# Side-chain replacements in an antibody Fv against a Pseudomonadota DNA-binding protein

The target is a DNA-binding protein from Pseudomonadota.

Target sequence: MQATEHSAETRRAVPEPQQFPPLESVTRPTVDTAAAAYYLNRKPQTCRAWACLENGPLRPIRISGRLAWPVSELRRVLGVA

Starting Fv, numbered sequentially along each chain: VH: EVQLLESGGGLVQPGGSLRLSCAASGFTLGNDVLSWVRQAPGKGLEWVSAINVLVDKTYYADSVKGRFTISRDNSKNTLYLQMNSLRAEDTAVYYCAKHNGYGQYWGQGTLVTVSS VL: DIQMTQSPSSLSASVGDRVTITCRASQSVSHYVNWYQQKPGKAPKLLIYAATTLQSGVPSRFSGSGSGTDFTLTISSLQPEDFATYYCQQNLLLFVFTFGQGTKVEIK

Folding the sequences together gives this model.
């Protein structure tokens, strides 16, 4: 019978701070609103308002009811490859 | 309601200068691509210049590089096109246009005539 | 520069005809092609964006197809208000774009 205290500590890793890689290195097809807001240098609520009012620089899609922001469109509006 | 209103067109001699204005209402300049598109009499549409307001970068067609400058004044909510060293082939109706992820808006155009 | 070659330059048609206008890009523009209608003395009006998507308020007789280099605008049954000039336009880069030369659709 072994104590699993080391396992428990390992399993409960501290949540990492929110991190956003350089957009040029993102391989996912979409990102969430927090990431999109970071890349656009705007607040997340601004991006949500854009989606609601349909007046933003790019159009998000919905995946399972959540906003998803196409990386290809983010790159186009920001002028990065 | 989004509206764009061009002004500043007129008759000018070759080599002269003119500044076009595009007054925007119904939105604040901050996250759109704004462009100038021209149409010579009886001819097709030709893209001239654009500014990506989101990242503050400007772009020009080869035919106008070095002669035209696109700019904006956020306090007046207005886009400009400074046109220098004008030539007869610059004679056209100049449209201001706004593009985003959902649609486009165009002004009514302003006529520039470059003639001796 | 990406060049857009539009064909034909003009056509004559009767009300009720099916009209097809083509546009070829000098290199791939993916699905980033718009189609515009312009009537004399007026600014262009967006009909189709992203090659196939109908702009809000545009009649369903207009349709777009294609991707890559070859694109088509089709009017399934021409109406009197459709006599105009039509332009394709690429916007692969959102802020640097080119137009086709235009296609004038005239009454036969």
């Amino acid at each position: 019978m072994q104590a699993t205290e080391h396992s428990a500590e390992t399993r409960r890793a501290v949540p990492e701070p929110q991190q956003f890689p350089p957009l040029e290195s993102v391989t996912r097809p979409t990102v969430d609103t927090a990431a999109a807001a970071y890349y656009l240098n705007r607040k997340p609520q601004t991006c949500r308002a854009w989606a609601c009012l349909e007046n933003g620089p790019l159009r998000p899609i919905r995946i399972s009811g959540r906003l998803a922001w196409p990386v290809s469109e983010l790159r186009r509006v920001l002028g990065v490859a | 309601e989004v509206q764009l209103l061009e002004s500043g067109g007129g008759l000018v001699q070759p080599g002269g200068s003119l500044r076009l204005s595009c007054a925007a209402s119904g939105f604040t300049l901050g996250n759109d691509v704004l462009s100038w598109v021209r149409q010579a009499p009886g001819k097709g549409l030709e893209w001239v210049s654009a500014i990506n307001v989101l990242v503050d970068k400007t772009y020009y067609a080869d035919s106008v590089k070095g002669r035209f400058t696109i700019s904006r004044d956020n306090s007046k909510n207005t886009l400009y096109l400074q046109m220098n060293s004008l030539r007869a082939e610059d004679t056209a109706v100049y449209y201001c246009a706004k593009h985003n992820g959902y649609g486009q808006y165009w002004g009514q155009g302003t006529l520039v005539t470059v003639s001796s | 520069d990406i060049q857009m070659t539009q064909s034909p330059s003009s056509l004559s048609a009767s009300v009720g005809d099916r009209v097809t206008i083509t546009c070829r890009a000098s290199q791939s523009v993916s699905h980033y092609v718009n189609w515009y209608q312009q009537k004399p003395g007026k600014a262009p009006k967006l009909l189709i964006y992203a090659a196939t998507t109908l702009q809000s308020g545009v009649p369903s007789r207009f349709s777009g197809s294609g991707s890559g280099t070859d694109f088509t605008l089709t009017i399934s049954s021409l109406q009197p208000e459709d006599f105009a000039t039509y332009y394709c336009q690429q916007n692969l880069l959102l802020f640097v774009f080119t137009f086709g030369q235009g296609t004038k659709v005239e009454i036969k």

All structures and binding effects described here are computed predictions rather than measurements.

## Heavy-chain tyrosine 102 to glutamate; light-chain tyrosine 32 to tryptophan and leucine 92 to glutamine

Heavy-chain Tyr102, in CDR-H3, lies against target Glu54, Asn55, Gly56 and Arg59. Light-chain Tyr32 hydrogen-bonds to target Glu73 and rests on Arg76, which also bonds to the light-chain Leu92 backbone. The mutant comes out behind in the prediction and is discarded. It has no reliable pose, although charge repulsion from target Glu54 may contribute.

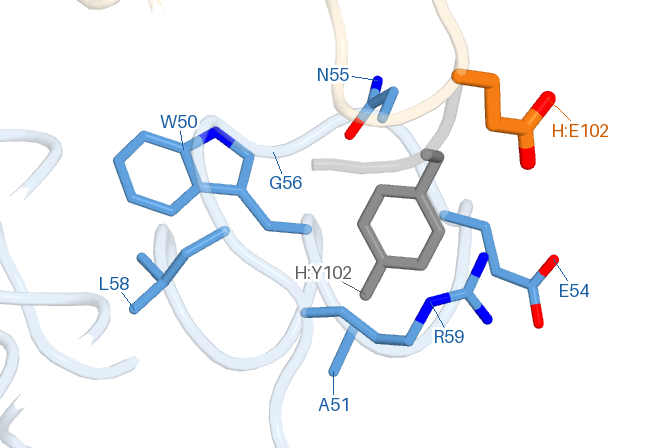
Heavy-chain tyrosine 102 (gray) to glutamate (orange), overlaid on the parent pose near target Glu54 and Arg59 (blue). Only one of the repeated predictions is pictured each time, with dashes for its possible hydrogen bonds; the discussion ignores those that don't recur across predictions.

## Heavy-chain asparagine 100 to isoleucine, glycine 101 to methionine and tyrosine 102 to glutamate

Beside Tyr102, Asn100 grazes target Gly56 and Pro57, while Gly101 bonds to both, backbone to backbone. These replacements are predicted to diminish binding and are dropped. The modelled placement is uncertain, but changing three consecutive residues could distort CDR-H3.

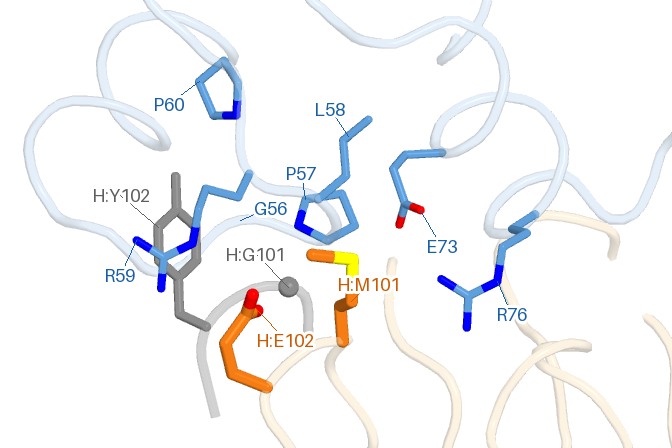
Heavy-chain tyrosine 102 to glutamate and glycine 101 to methionine, overlaid on the parent pose near target Pro57 and Arg59.

## Heavy-chain valine 55 to alanine and tyrosine 102 to asparagine; light-chain tyrosine 32 to asparagine

Heavy-chain Val55 packs against target Leu78, and the heavy- and light-chain tyrosines cover target Arg59 and Arg76, respectively. The prediction puts this mutant behind, so the parent sequence stays. No dependable pose emerges; shrinking all three side chains plausibly removes too much packing.

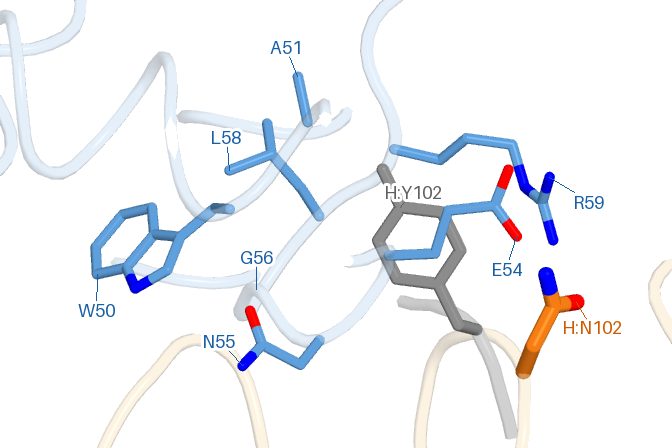
Heavy-chain tyrosine 102 to asparagine, overlaid on the parent pose near target Glu54 and Arg59.

## Heavy-chain leucine 54 to isoleucine and glycine 101 to proline; light-chain tyrosine 32 to glycine

Heavy-chain Leu54 only brushes target Leu40, Arg42, Val77 and Leu78. Heavy-chain Gly101 holds the target backbone, and light-chain Tyr32 bonds to target Glu73. Predicted binding is essentially unchanged, and the parent sequence remains.

Heavy-chain Ile54 meets target Pro57 and Val77, Pro101 covers target Pro57 to Arg59, and Asn31 gains a bond to target Arg42. Light-chain Gly32 makes no lasting contact, and light-chain Tyr49 loses its bond to target Arg59. Gains and losses apparently cancel.

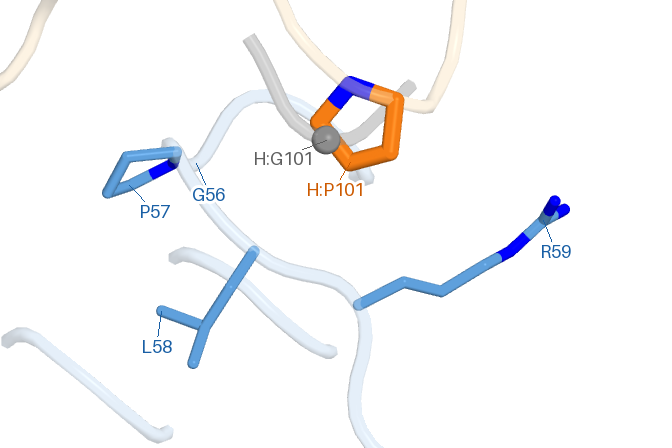
Heavy-chain glycine 101 to proline beside target Gly56 to Arg59.

## Heavy-chain glycine 101 to serine

Gly101 bonds to the backbone of target Gly56 and Pro57. The mutant comes out level in the prediction and is not adopted. Serine bonds to the target Pro57 backbone and touches Leu58, probably an even exchange.

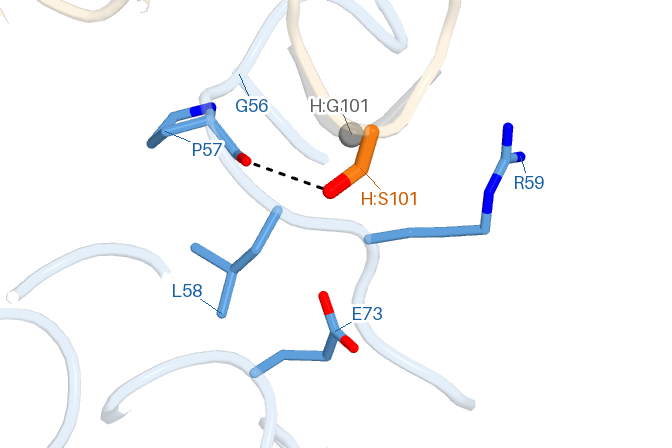
Heavy-chain glycine 101 to serine beside target Pro57 and Leu58.

## Heavy-chain leucine 54 to glutamate and asparagine 100 to isoleucine; light-chain asparagine 91 to threonine

Both heavy-chain residues touch the target lightly, whereas the light-chain Asn91 backbone bonds to target Arg76. The combination is predicted to diminish binding and is set aside. Its pose is unresolved, though a carboxylate may suit the largely nonpolar surroundings of heavy-chain position 54 poorly.

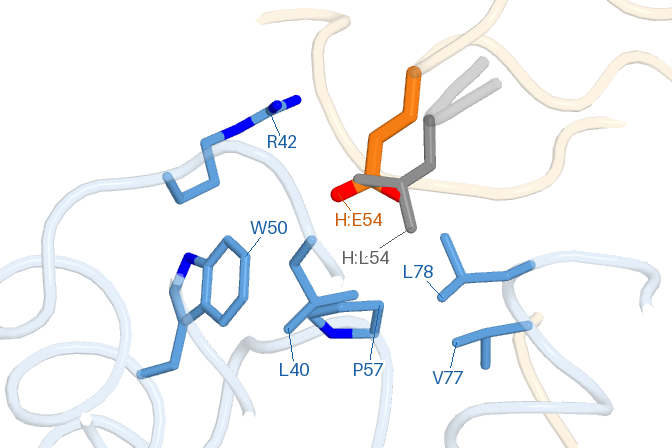
Heavy-chain leucine 54 to glutamate, overlaid on the parent pose near target Leu40, Trp50 and Val77.

## Heavy-chain glycine 30 to glutamate, leucine 54 to phenylalanine and asparagine 100 to threonine

Gly30, in CDR-H1, bonds through its backbone to target Arg42, while Leu54 and Asn100 make only glancing contacts. This mutant comes out far ahead in the prediction and becomes the parent sequence.

Phe54 packs against target Leu40, Arg42, Trp50, Pro57 and Val77, while Glu30 and Thr100 keep their predecessors' contacts. Heavy-chain Asn31 gains a bond to target Arg42, and heavy-chain Lys98 one to the target Asn55 backbone. A ring filling the hydrophobic patch is a likely explanation, but its contribution is not isolated.

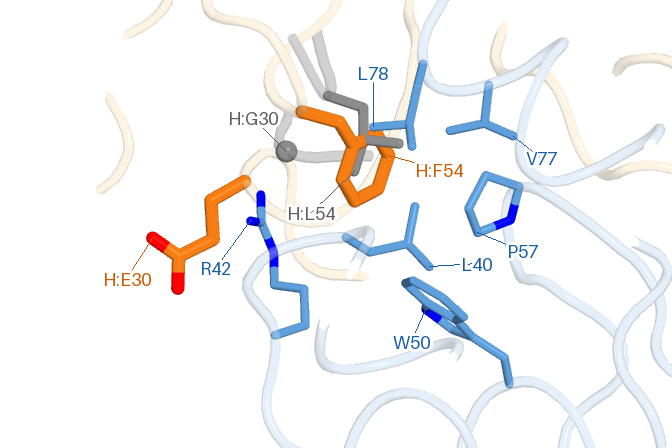
Heavy-chain leucine 54 to phenylalanine and glycine 30 to glutamate near target Arg42, Trp50 and Val77.

## Heavy-chain asparagine 31 to aspartate and valine 53 to serine; light-chain phenylalanine 95 to arginine

Heavy-chain Asn31 bonds to target Arg42 and touches Thr46 and Trp50. Heavy-chain Val53 skims target Arg42, and light-chain Phe95 rests on target Gly79. Together the replacements are predicted to boost binding, and all are carried forward.

Target Arg42 now forms a salt bridge with heavy-chain Asp31 and a hydrogen bond with the Ser53 backbone. Heavy-chain His99 gains packing and a bond to the target Pro57 backbone, while light-chain Arg95 has no persistent partner. Better pairing of the target arginine may underlie the gain.

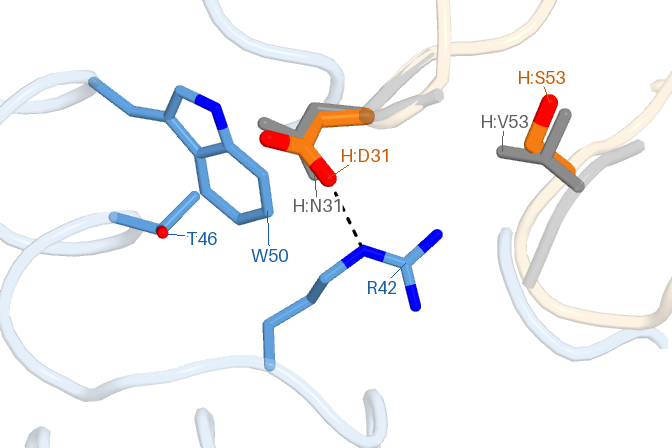
Heavy-chain asparagine 31 to aspartate and valine 53 to serine near target Arg42 and Trp50.

## Heavy-chain aspartate 31 to glutamate and serine 53 to tryptophan; light-chain leucine 94 to tryptophan

Heavy-chain Asp31 and Ser53 hold target Arg42, and light-chain Leu94 lies against target Arg76 and Val77. The mutant comes out far behind in the prediction and is rejected.

Both links to target Arg42 disappear, as does the hold of heavy-chain His99 on target Pro57. Light-chain Trp94 reaches that proline and bonds to the target Arg76 backbone, apparently without compensating. Glutamate retains the charge, so geometry probably matters too.

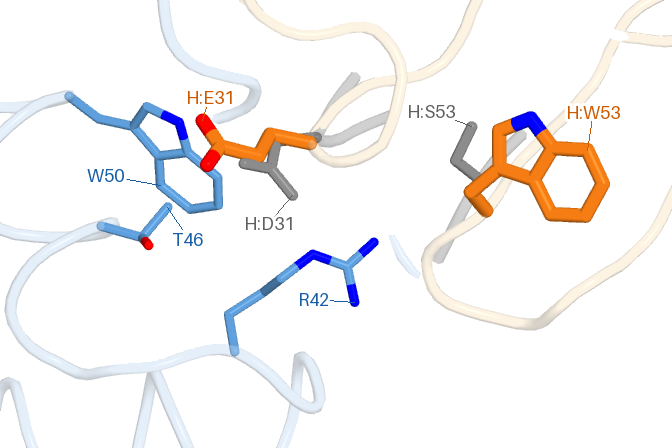
Heavy-chain aspartate 31 to glutamate and serine 53 to tryptophan near target Arg42, Thr46 and Trp50.

## Heavy-chain glutamate 30 to aspartate, aspartate 32 to asparagine and phenylalanine 54 to tryptophan

The Glu30 backbone bonds to target Arg42, Asp32 grazes target Asn55, and Phe54 occupies the hydrophobic patch. These replacements are predicted to diminish binding and are not kept.

Trp54 covers the same residues, but Asp30 and Asn32 disengage, and heavy-chain Gly26, Ser53 and His99 lose hydrogen bonds. Either the larger ring or the altered CDR-H1 could be shifting the loops.

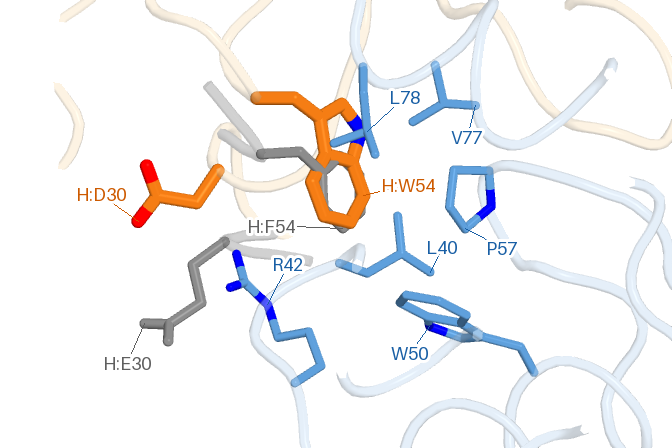
Heavy-chain phenylalanine 54 to tryptophan and glutamate 30 to aspartate near target Arg42, Trp50 and Pro57.

## Heavy-chain asparagine 52 to leucine

Asn52, in CDR-H2, hydrogen-bonds to the backbone of target Val77. This single replacement is predicted to diminish binding sharply, leaving the parent sequence in place. No trustworthy pose results. Leucine is similar in size but its side chain cannot hydrogen-bond, suggesting that the amide is an anchor.

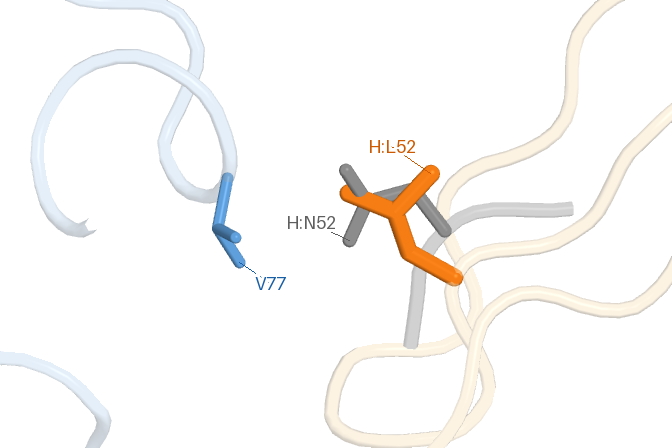
Heavy-chain asparagine 52 to leucine, overlaid on the parent pose beside target Val77.

## Heavy-chain valine 33 to isoleucine

Val33, in CDR-H1, has no consistent target contact. The mutant comes out ahead in the prediction and becomes the parent sequence. Isoleucine packs against target Val77, its extra carbon probably closing a small hydrophobic gap.

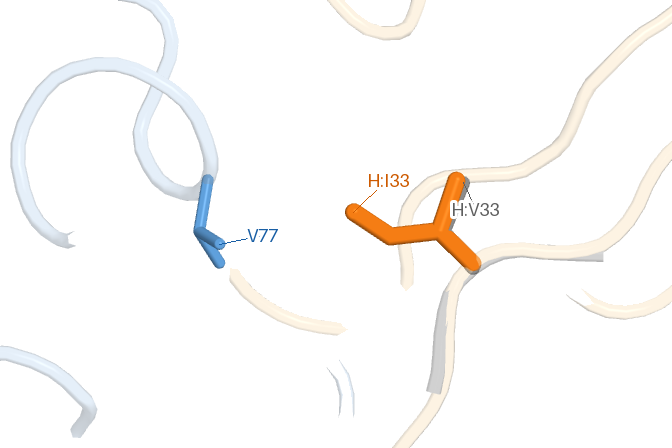
Heavy-chain valine 33 to isoleucine beside target Val77.

## Heavy-chain leucine 34 to methionine

Leu34 makes no sustained contact with the target. Predicted binding hardly moves, and leucine stays. Methionine is equally detached, although CDR-H3 trades packing on target Glu54 and Asn55 for contacts with Arg59, Glu73 and Arg76. No direct contact explains that shift.

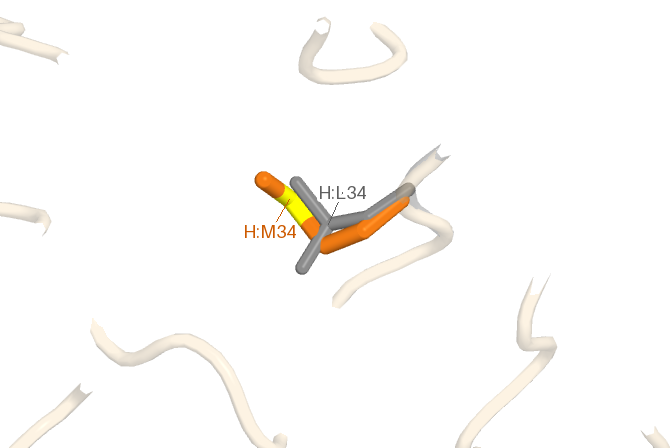
Heavy-chain leucine 34 to methionine, with no target residue close enough to draw.

## Heavy-chain tyrosine 102 to arginine; light-chain histidine 31 to serine and asparagine 91 to aspartate

Heavy-chain Tyr102 rests on target Glu54 and Arg59. Light-chain His31 has no stable partner, and the light-chain Asn91 backbone bonds to target Arg76. The prediction places the mutant level with the parent sequence, which is retained.

Light-chain Asp91 adds a salt bridge to target Arg76, while Ser31 stays unengaged. Heavy-chain Arg102 packs against target Arg59, bringing like charges together, and neighbouring contacts rearrange. Attraction and repulsion may offset each other.

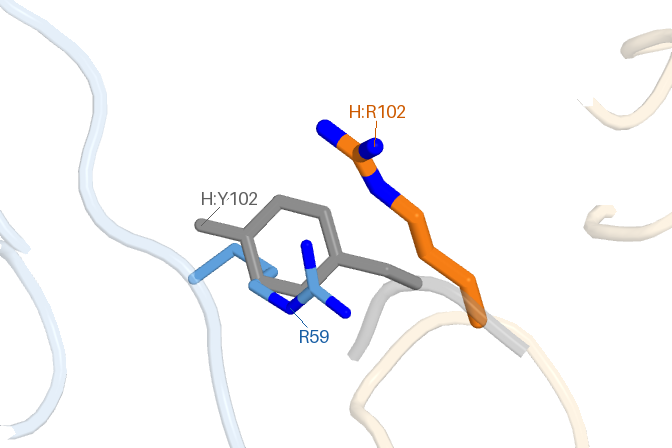
Heavy-chain tyrosine 102 to arginine beside target Arg59, with the parent overlaid on the mutant pose.

## Heavy-chain isoleucine 33 to leucine and tyrosine 102 to asparagine; light-chain arginine 95 to glutamate

Heavy-chain Ile33 touches target Val77, heavy-chain Tyr102 covers target Glu54 and Arg59, and light-chain Arg95 brushes target Gly79. Coming out far behind in the prediction, this mutant is discarded. Its placement is unreliable, as with every mutant carrying a shorter polar residue at heavy-chain position 102, although each includes other replacements.

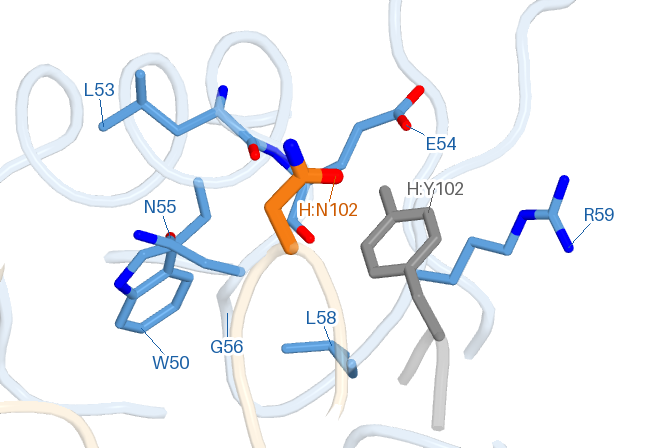
Heavy-chain tyrosine 102 to asparagine, overlaid on the parent pose near target Glu54 and Arg59.

## Light-chain leucine 94 to phenylalanine

Leu94, in CDR-L3, packs against target Arg76 and Val77. The replacement is predicted to diminish binding, so leucine remains. Phenylalanine keeps both contacts, but heavy-chain His99 loses its bond to target Pro57, as in the mutant with tryptophan here. Aromatic bulk may disturb the neighbouring loop.

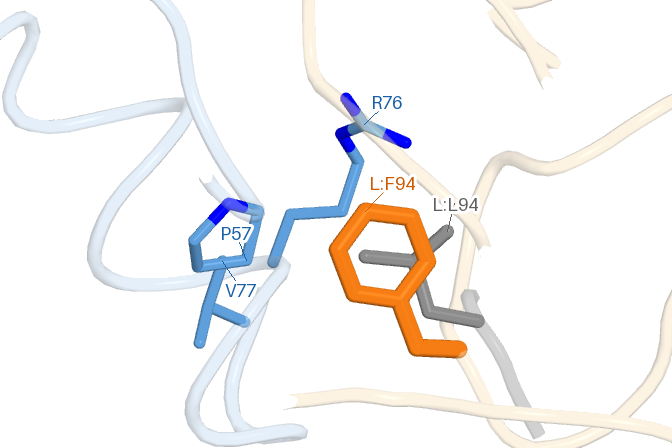
Light-chain leucine 94 to phenylalanine near target Pro57, Arg76 and Val77.

## The final design and the target's preferences

The best design carries heavy-chain Glu30, Asp31, Ile33, Ser53, Phe54 and Thr100 with light-chain Arg95. It comes out far ahead of the start in the prediction, with a confidently modelled interface.

Final sequence: VH: EVQLLESGGGLVQPGGSLRLSCAASGFTLEDDILSWVRQAPGKGLEWVSAINSFVDKTYYADSVKGRFTISRDNSKNTLYLQMNSLRAEDTAVYYCAKHTGYGQYWGQGTLVTVSS VL: DIQMTQSPSSLSASVGDRVTITCRASQSVSHYVNWYQQKPGKAPKLLIYAATTLQSGVPSRFSGSGSGTDFTLTISSLQPEDFATYYCQQNLLLRVFTFGQGTKVEIK

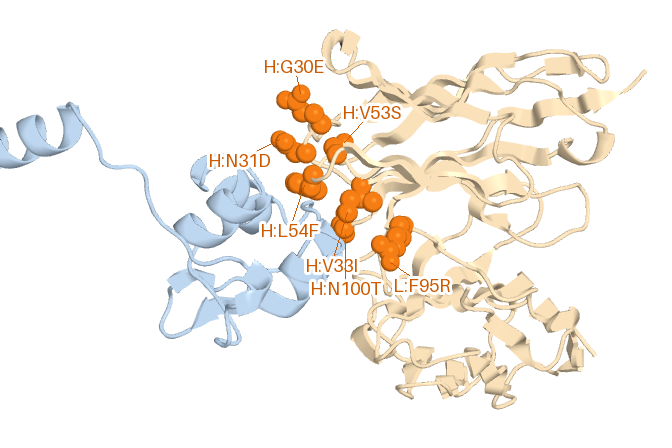
The final complex, with the target pale blue, the binder pale orange and replaced side chains as orange spheres.

The predictions favor hydrophobic side chains of closely matched size around target Trp50, Pro57 and Val77: phenylalanine at heavy-chain 54, isoleucine at heavy-chain 33 and leucine at light-chain 94. They also favor surrounding target Arg42 with heavy-chain Asp31 and the backbones of Glu30 and Ser53, while heavy-chain Asn52 and His99 bond to the target backbone. Heavy-chain position 102 appears to need a side chain long enough to lie along target Arg59, whereas position 101 tolerates serine.

The clearest replacements to avoid are leucine at heavy-chain 52 and phenylalanine at light-chain 94, each predicted to diminish binding on its own. Tryptophan at heavy-chain 53 or 54, glutamate at heavy-chain 31 or 54, and short polar residues at heavy-chain 102 are disfavored less certainly, because they appear only in combinations.